Our target was ribosomal RNA large subunit methyltransferase H from Methylobacterium nodulans, and the site was a largely helical surface bordered by loops. The binder was a nanobody. Every structure and outcome I describe came from computation, and none from an assay.

The target sequence: MRLALVAVGRLKRGPERELVETYRERADALARGLGFSAVQVTELAESRARRAPDRCAEEGAAILDAVPPGSALVVMDEGGRPVTSLALAEQVGAWRDGGRPGLAIVIGGADGLCESVKRRADLLFAFGAATLPHGLVRVLVLEQLYRVMTILAGHPYHRGAP

The starting nanobody: EVQLVESGGGLVQPGGSLRLSCAASGFTDGLGIEAWYRQAPGKGRELVAGIFFFEHDRYADSVKGRFTISRDNAKNTLYLQMNSLRPEDTAVYYCAALIFSVDTGEFKLHWGQGTLVTVSS

Predicted structure:
């Protein structure tokens, strides 16, 4: 099962970009022994349309084009639910064992995600109610993916959680 | 309740040094990130330096080689040593802590009140 993060907008050079690569590498290293094939980060261009609904629509179309058919889709959305790392690991394991060709985690741009992307979601996911610095969300998604891989592998990184 | 209290800001000449402190209280499990952010007048908040998931210090390019982040575990205090200060470093500096709840899967970001650093002659 292939693993992807599809994010709208380029993360500028700095600590957040470095951490995204660190956690991508760590997740990829564990994933290869667990029946997953690749952990890739794809950055999509922000729409230059003048109106927010038009920007969301253009970005949404680009997202759906970047997601392979049959992939499980996890959409980062403020209206979504927090999910424990154990519950997320169980779901990811179930998609792998069910023969899904991929898993894509999607982060929208500044205007959020359009309904066509959200309706396609297998899971609407949120980190909670607090506003997070823009570049931190991408780091947290990959840290959570790494944590999921550690749970599936029995690695002690997740120790202390039910 | 987690509380973060910054200190050590002030007025300093270009080329000078300051050490910021952030005292944490209200102990929690799952501390993931400890960081310094800054906000210059009329600008957005930017990440300056951080300790991420207990492993690695990271720095913004604009402060690499001049600023050092560190932690005193006995005092539960985060530090930012700022050397070779420039007028461009003038900002309100904020301590931040990101806490992860294993029971709910939520991340909570806590901010201090900020401490003003002014670099001018």
């Amino acid at each position: 099962m292939r693993l992807a993060l599809v994010a709208v907008g380029r993360l500028k050079r700095g600590p957040e970009r470095e951490l995204v690569e660190t956690y991508r590498e760590r997740a990829d290293a564990l994933a290869r022994g667990l029946g997953f094939s690749a952990v890739q980060v794809t950055e999509l261009a922000e729409s230059r349309a003048r109106r927010a609904p038009d920007r969301c629509a253009e970005e949404g179309a680009a997202i759906l084009d970047a997601v392979p058919p049959g992939s499980a889709l996890v959409v980062m959305d403020e209206g979504g639910r927090p999910v424990t790392s154990l519950a997320l690991a169980e779901q990811v394991g179930a998609w792998r064992d069910g023969g899904r060709p991929g898993l894509a985690i999607v982060i929208g741009g500044a205007d959020g995600l359009c309904e066509s992307v959200k309706r396609r979601a297998d899971l609407l996911f949120a980190f909670g109610a607090a506003t997070l610095p823009h570049g931190l969300v991408r780091v947290l998604v990959l840290e959570q993916l790494y944590r999921v891989m550690t749970i599936l592998a029995g690695h002690p990184y997740h120790r202390g959680a039910p | 309740e987690v509380q973060l209290v910054e200190s050590g800001g002030g007025l300093v000449q270009p080329g000078g040094s300051l050490r910021l402190s952030c005292a944490a209280s209200g102990f929690t499990d799952g501390l993931g990130i400890e960081a310094w952010y800054r906000q210059a007048p009329g600008k957005g908040r930017e990440l300056v330096a951080g300790i991420f998931f207990f492993e690695h210090d990271r720095y913004a390019d604009s402060v690499k080689g001049r600023f050092t982040i560190s932690r005193d575990n006995a005092k539960n205090t985060l530090y930012l040593q700022m050397n070779s200060l420039r007028p461009e470093d003038t900002a309100v500096y904020y301590c931040a802590a990101l806490i992860f709840s294993v029971d709910t899967g939520e991340f909570k970001l806590h901010w201090g009140q900020g401490t003003l650093v002014t670099v001018s002659s």

I number residues sequentially along each chain, without an antibody numbering scheme. At the outset, the binder's CDR2 placed Phe52 against target Leu19, and Phe53 against target Tyr23, Leu140 and Glu143. Binder Glu55 formed a salt bridge with target Arg26, while binder Arg58 and Lys64 paired with target Glu18. From CDR1, Ile33 met target Leu136. From CDR3, Leu98 and Phe107 converged on target Leu140, and Phe107 also made a backbone hydrogen bond with target Phe127.

Each trial made one change to the best sequence so far, which I'll call the working design.

## Trial 1: L98P

Where L98P was made, the binder's predicted affinity slipped. Leu98 had rested against target Leu140, but the nanobody now adopted a different pose, with the proline against target His155 and Pro156. Proline restricts the backbone and lacks an amide hydrogen, so it may have reshaped the base of CDR3.

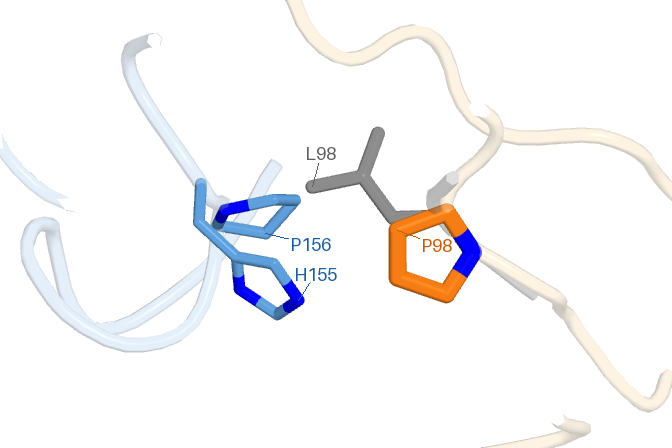
L98P near target His155 and Pro156, with the old binder laid onto the new pose, the old side chain gray, the new one orange and target residues blue. Here and below, any dashes link polar atoms that lie close in one sampled model; only those that persist from model to model count as bonds in the text.

## Trial 2: F52A

The sequence containing F52A was predicted to bind far more loosely. The CDR2 ring had covered target Leu19, and with alanine no reliable pose emerged. A methyl group probably left too much of that hydrophobic surface uncovered.

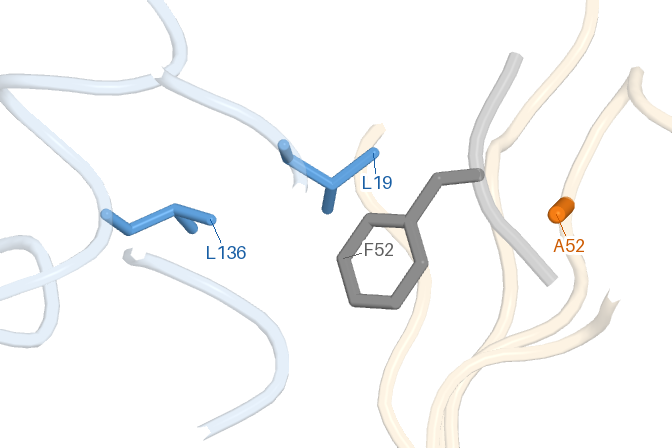
F52A laid onto the earlier design's pose, beside target Leu19 and Leu136.

## Trial 3: L98M

For L98M, the computed consequence for complex formation was a loss. Methionine kept the contact with target Leu140 and added Leu136. Elsewhere, though, binder His56 lost its hydrogen bond to target Arg26, and binder Arg58 and Leu109 lost packing against target Glu18 and Pro133, respectively. The longer, more flexible side chain may have unsettled the wider fit.

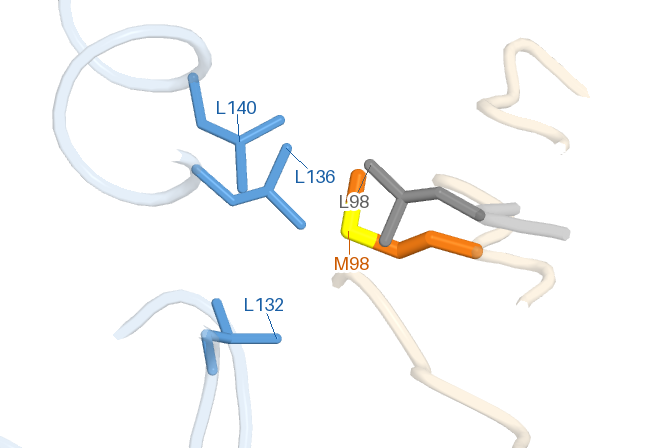
L98M with target Leu132, Leu136 and Leu140.

## Trial 4: E55Y

If I had to sum up the prediction for E55Y, it'd be much worse. Binder Glu55 had paired with target Arg26, and the variant could not be placed with confidence. A bulky, neutral ring presumably could not stand in for that charge pair.

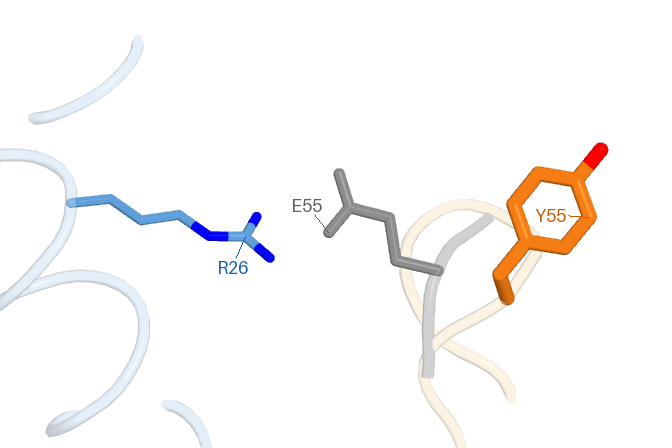
E55Y laid onto the earlier design's pose, beside target Arg26.

## Trial 5: L98I

With L98I, modelled affinity climbed, and this became the working design. Position 98 gave up its packing against target Leu140 and only grazed Leu132 and Leu136. Binder His56 gained packing against target Tyr23, while binder Arg58 lost its packing against target Glu18. Those contacts don't readily explain the gain. Perhaps isoleucine, which branches next to the backbone, supported CDR3 better than leucine, methionine or proline.

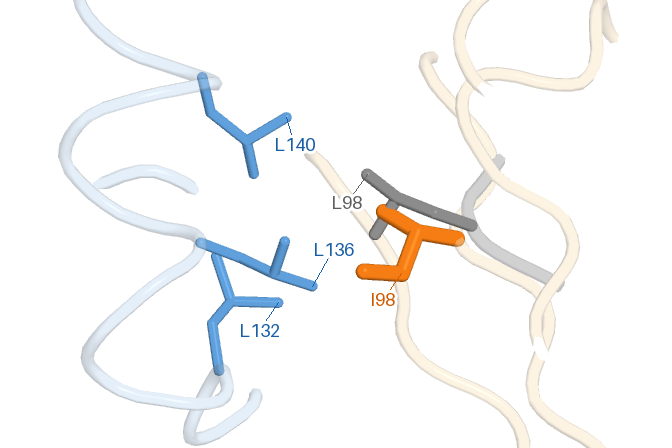
L98I with target Leu132, Leu136 and Leu140.

## Trial 6: G105D

The sequence containing G105D was expected to bind much more loosely. In CDR3, Gly105 had skimmed target Pro82, Val83, Thr84 and Phe127, and aspartate left no convincing pose. There may have been no room for a charged side chain, or the turn may have needed glycine's backbone freedom.

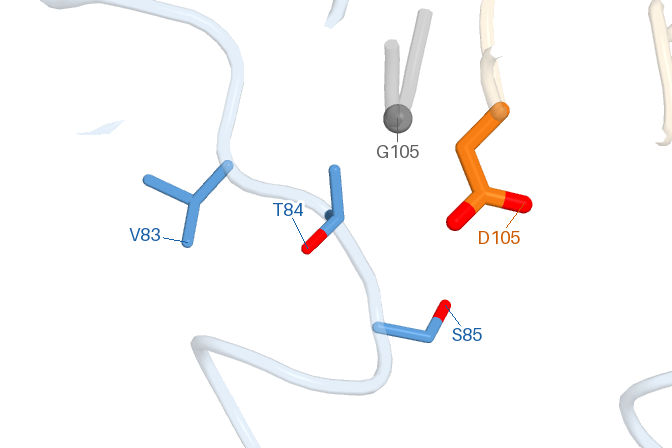
G105D laid onto the earlier design's pose, near target Val83, Thr84 and Ser85.

## Trial 7: F52L

F52L brought a large loss in predicted complex formation. Where binder Phe52 had lain against target Leu19, leucine gave no dependable arrangement of the two proteins. Taken with the alanine result, this suggested that the position needed a broad, flat ring as well as hydrophobicity.

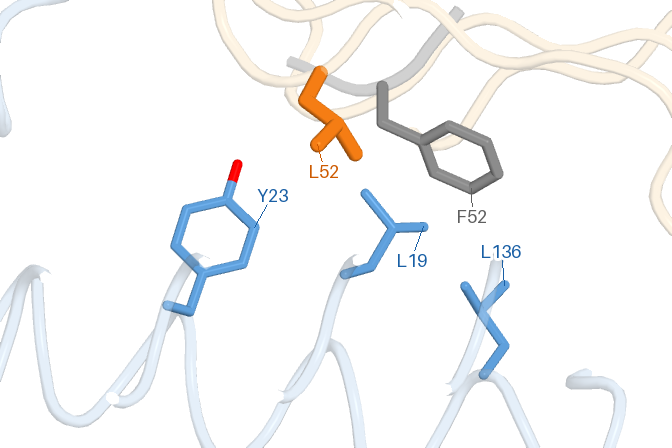
F52L with target Leu19, Tyr23 and Leu136.

## Trial 8: T104Y

My summary of T104Y, as computed, would be far worse. Binder Thr104 had brushed target Pro82, Val83 and Thr84. Tyrosine packed against that proline and made a backbone hydrogen bond with the valine, but binder Phe100 lost its packing against target Gln144, as did binder Glu106 against target Pro82. The new local contacts may have come at the expense of the rest of CDR3.

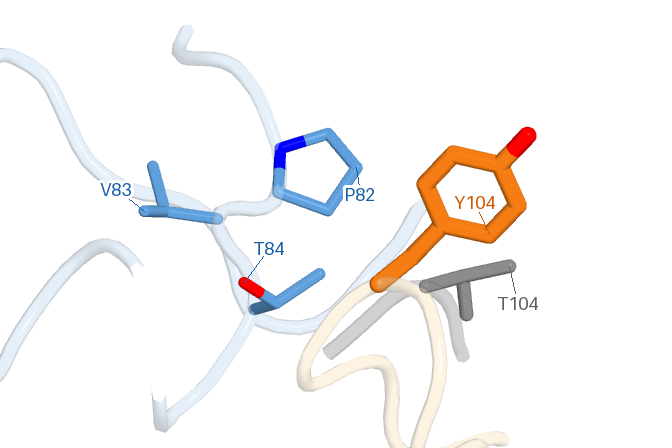
T104Y with target Pro82, Val83 and Thr84.

## Trial 9: T104L

Where T104L was made, predicted affinity fell. Leucine made the same glancing contacts with target Pro82, Val83 and Thr84, while binder Ile33 lost its packing against target Leu136. Both replacements at 104 were larger and more hydrophobic than threonine, so a small polar residue may have suited this turn.

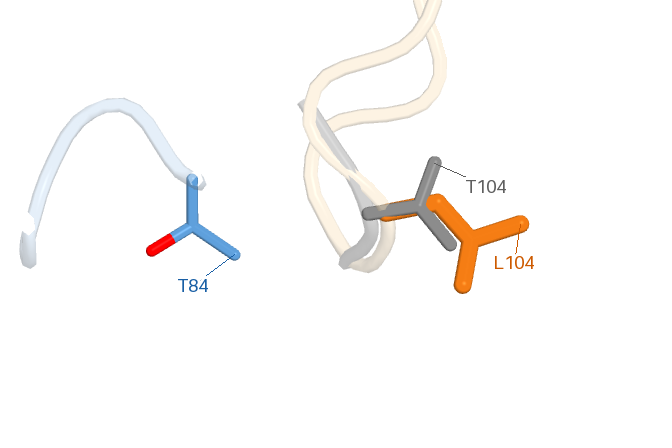
T104L beside target Thr84.

## Trial 10: E55R

The sequence containing E55R bound more loosely in the model. The salt bridge to target Arg26 disappeared, and the new arginine found no stable partner. Binder Phe54 picked up target Tyr23, Arg26 and Tyr146, but binder Ile33, Phe53 and His56 lost target Leu136, Leu140 and Leu19, respectively. As with tyrosine, removing the negative charge was the likely cost.

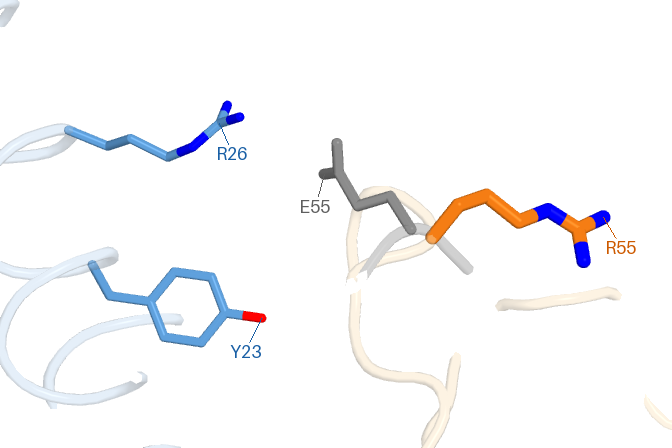
E55R with target Tyr23 and Arg26.

## Trial 11: F53H

For F53H, the predicted effect on binding was a heavy loss. Binder Phe53 had nestled among target Tyr23, Leu140 and Glu143, whereas the variant had no trustworthy pose. Histidine's smaller, more polar ring was probably a poor match for this largely hydrophobic patch.

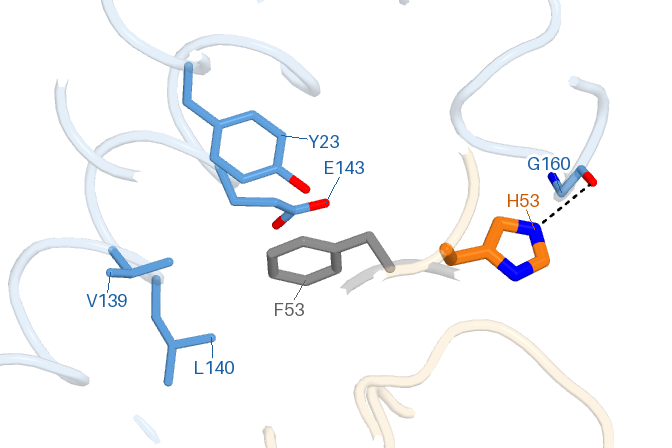
F53H with target Tyr23, Val139, Leu140 and Glu143.

## Trial 12: F54Y

In a word, the prediction for F54Y was neutral. Neither ring at this CDR2 position made a lasting target contact, although neighbouring Phe53 gained one with target Val139. The added hydroxyl presumably had little to do, and the change was not carried forward.

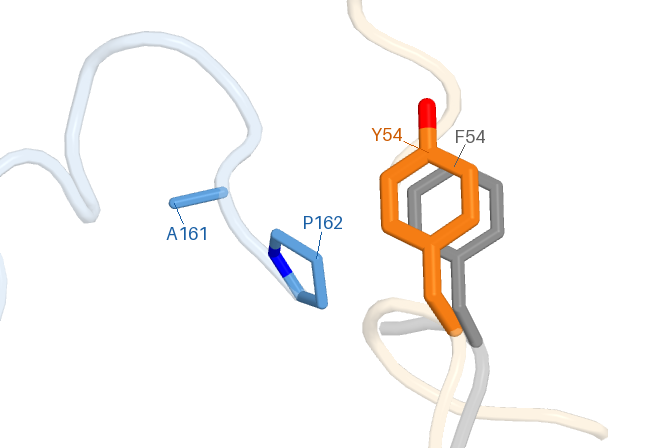
F54Y with target Ala161 and Pro162.

## Trial 13: I33W

With I33W, computed affinity dropped steeply. Ile33 in CDR1 had sat against target Leu136, and with tryptophan the nanobody could not be positioned reliably. The much larger double ring probably crowded the target's leucine-rich surface.

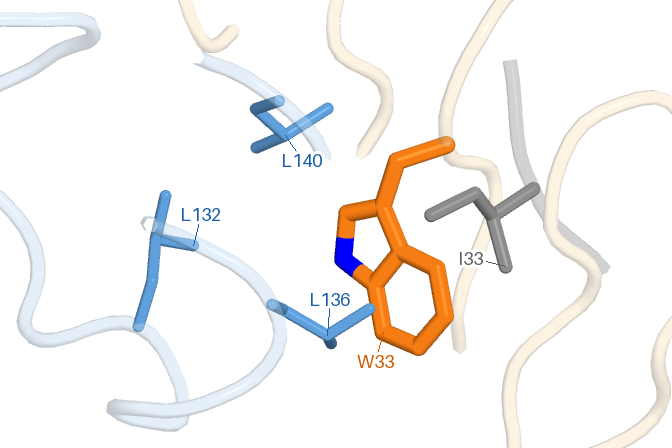
I33W with target Leu132, Leu136 and Leu140.

## Trial 14: F107Y

The sequence containing F107Y was predicted to bind more tightly. Tyrosine preserved this CDR3 position's backbone hydrogen bond with target Phe127 and its packing against Phe127 and Leu140, while the contact with target Gln144 became a hydrogen bond. Binder Phe53 also gained target Val139, and binder Glu106 lost target Gly128. The likely benefit was a hydroxyl that found a polar partner while the ring kept its hydrophobic ones. F107Y joined L98I in the working design.

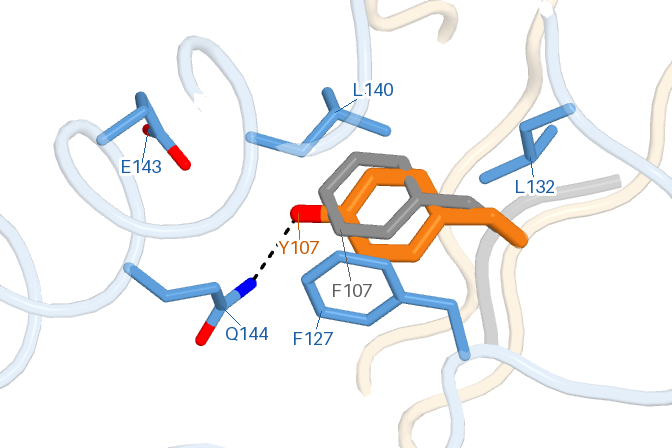
F107Y with target Phe127, Leu140 and Gln144.

## Trial 15: F53Y

The modelled consequence of F53Y for complex formation was a loss. Binder Phe53 had packed against target Tyr23, Val139, Leu140 and Glu143, but tyrosine only brushed Tyr23, Arg147 and Tyr157. Binder Arg58 gained a hydrogen bond to target Thr22, yet binder Ile33 lost target Leu136, and binder His56 lost target Leu19 and its hydrogen bond to Tyr23. As with histidine, added polarity seemed unwelcome here.

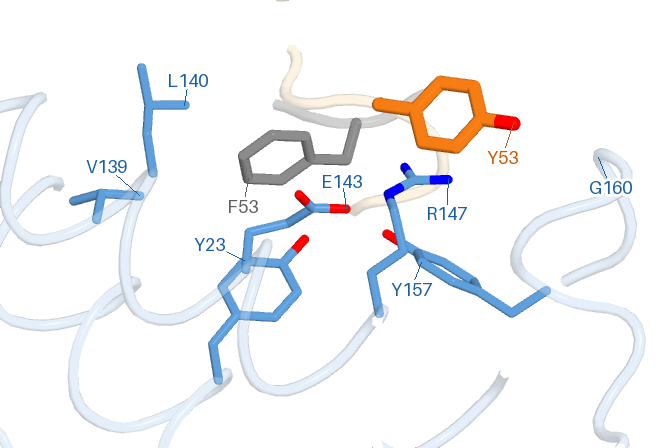
F53Y with target Tyr23, Val139, Leu140, Glu143, Arg147 and Tyr157.

## Trial 16: F100L

If I had one word for the predicted binding of F100L, it'd be worse. Phe100 in CDR3 had leaned on target Gln144, which leucine scarcely reached. Binder Glu106 regained target Gly128, but that apparently did not make up for the ring's broader surface.

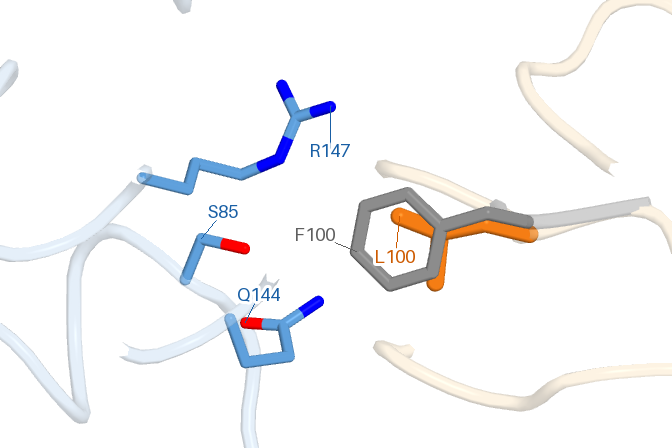
F100L with target Ser85, Gln144 and Arg147.

## Trial 17: E106I

Where E106I was made, predicted affinity was essentially preserved. Glutamate and isoleucine both rested against target Pro82, suggesting that this CDR3 contact did not depend on charge. The working design kept its glutamate.

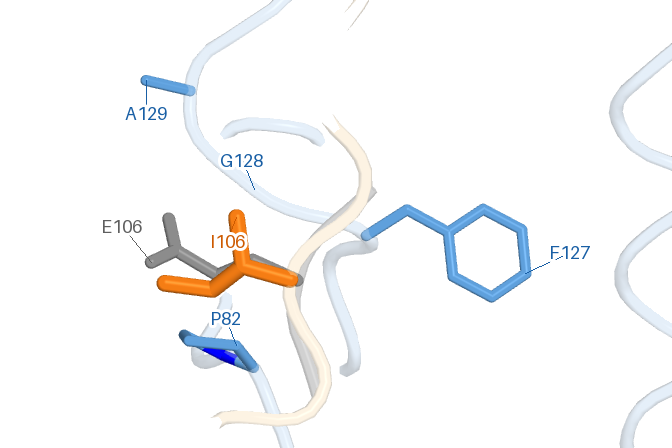
E106I with target Pro82, Phe127, Gly128 and Ala129.

## Trial 18: Y107L

The sequence containing Y107L was computed to bind far more loosely. Leucine retained the backbone hydrogen bond with target Phe127 and the packing against Phe127 and Leu140. However, the hydrogen bond to target Gln144 vanished, and binder Ile33 lost target Leu136. Both the ring's shape and its hydroxyl may have mattered, and leucine removed them together.

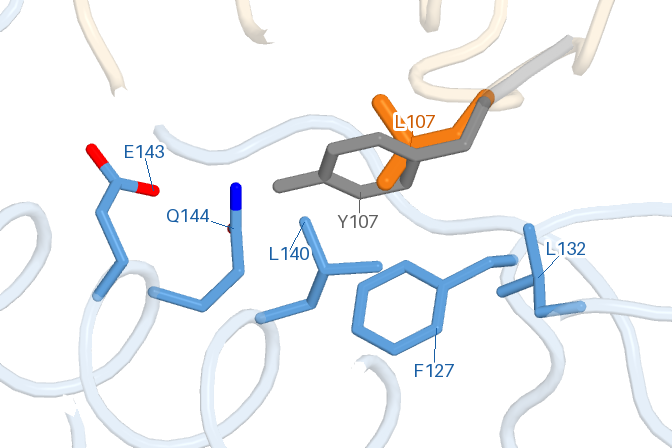
Y107L with target Phe127, Leu140 and Gln144.

## The design and its lessons

The best design overall was L98I+F107Y. It was predicted to bind far better than the starting nanobody, with a confidently modelled interface.

Its sequence: EVQLVESGGGLVQPGGSLRLSCAASGFTDGLGIEAWYRQAPGKGRELVAGIFFFEHDRYADSVKGRFTISRDNAKNTLYLQMNSLRPEDTAVYYCAAIIFSVDTGEYKLHWGQGTLVTVSS

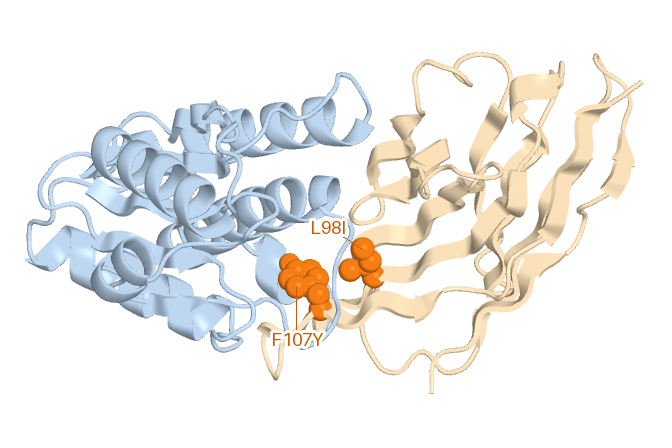
The whole final complex, with the target pale blue, the binder pale orange and the side chains changed by L98I+F107Y as orange spheres.

So what did this target want? The predictions favored close hydrophobic packing over its helices, particularly target Leu19, Tyr23, Leu132, Leu136 and Leu140. On the binder, that meant phenylalanine at 52 and 53 and isoleucine at 33 and 98, with another phenylalanine at 100 against target Gln144. Shape appeared to count, since even leucine and isoleucine were not interchangeable at 98.

They also favored polar groups with a specific partner: binder Glu55 opposite target Arg26, and binder Tyr107 reaching target Gln144. The same added hydroxyl helped at 107, made little difference at 54 and hurt at 53. Binder Arg58 and Lys64 formed salt bridges with target Glu18, and binder Asp61 with target Arg13, although no trial tested those positions.

Binder positions 54 and 106 each tolerated the one replacement tried, while the CDR3 turn fared best with small Thr104 and Gly105. The predictions argued against adding bulk at that turn or at 33, putting proline or methionine at 98, removing the negative charge at 55, making 53 more polar, or giving up the aromatic rings at 52, 100 and 107.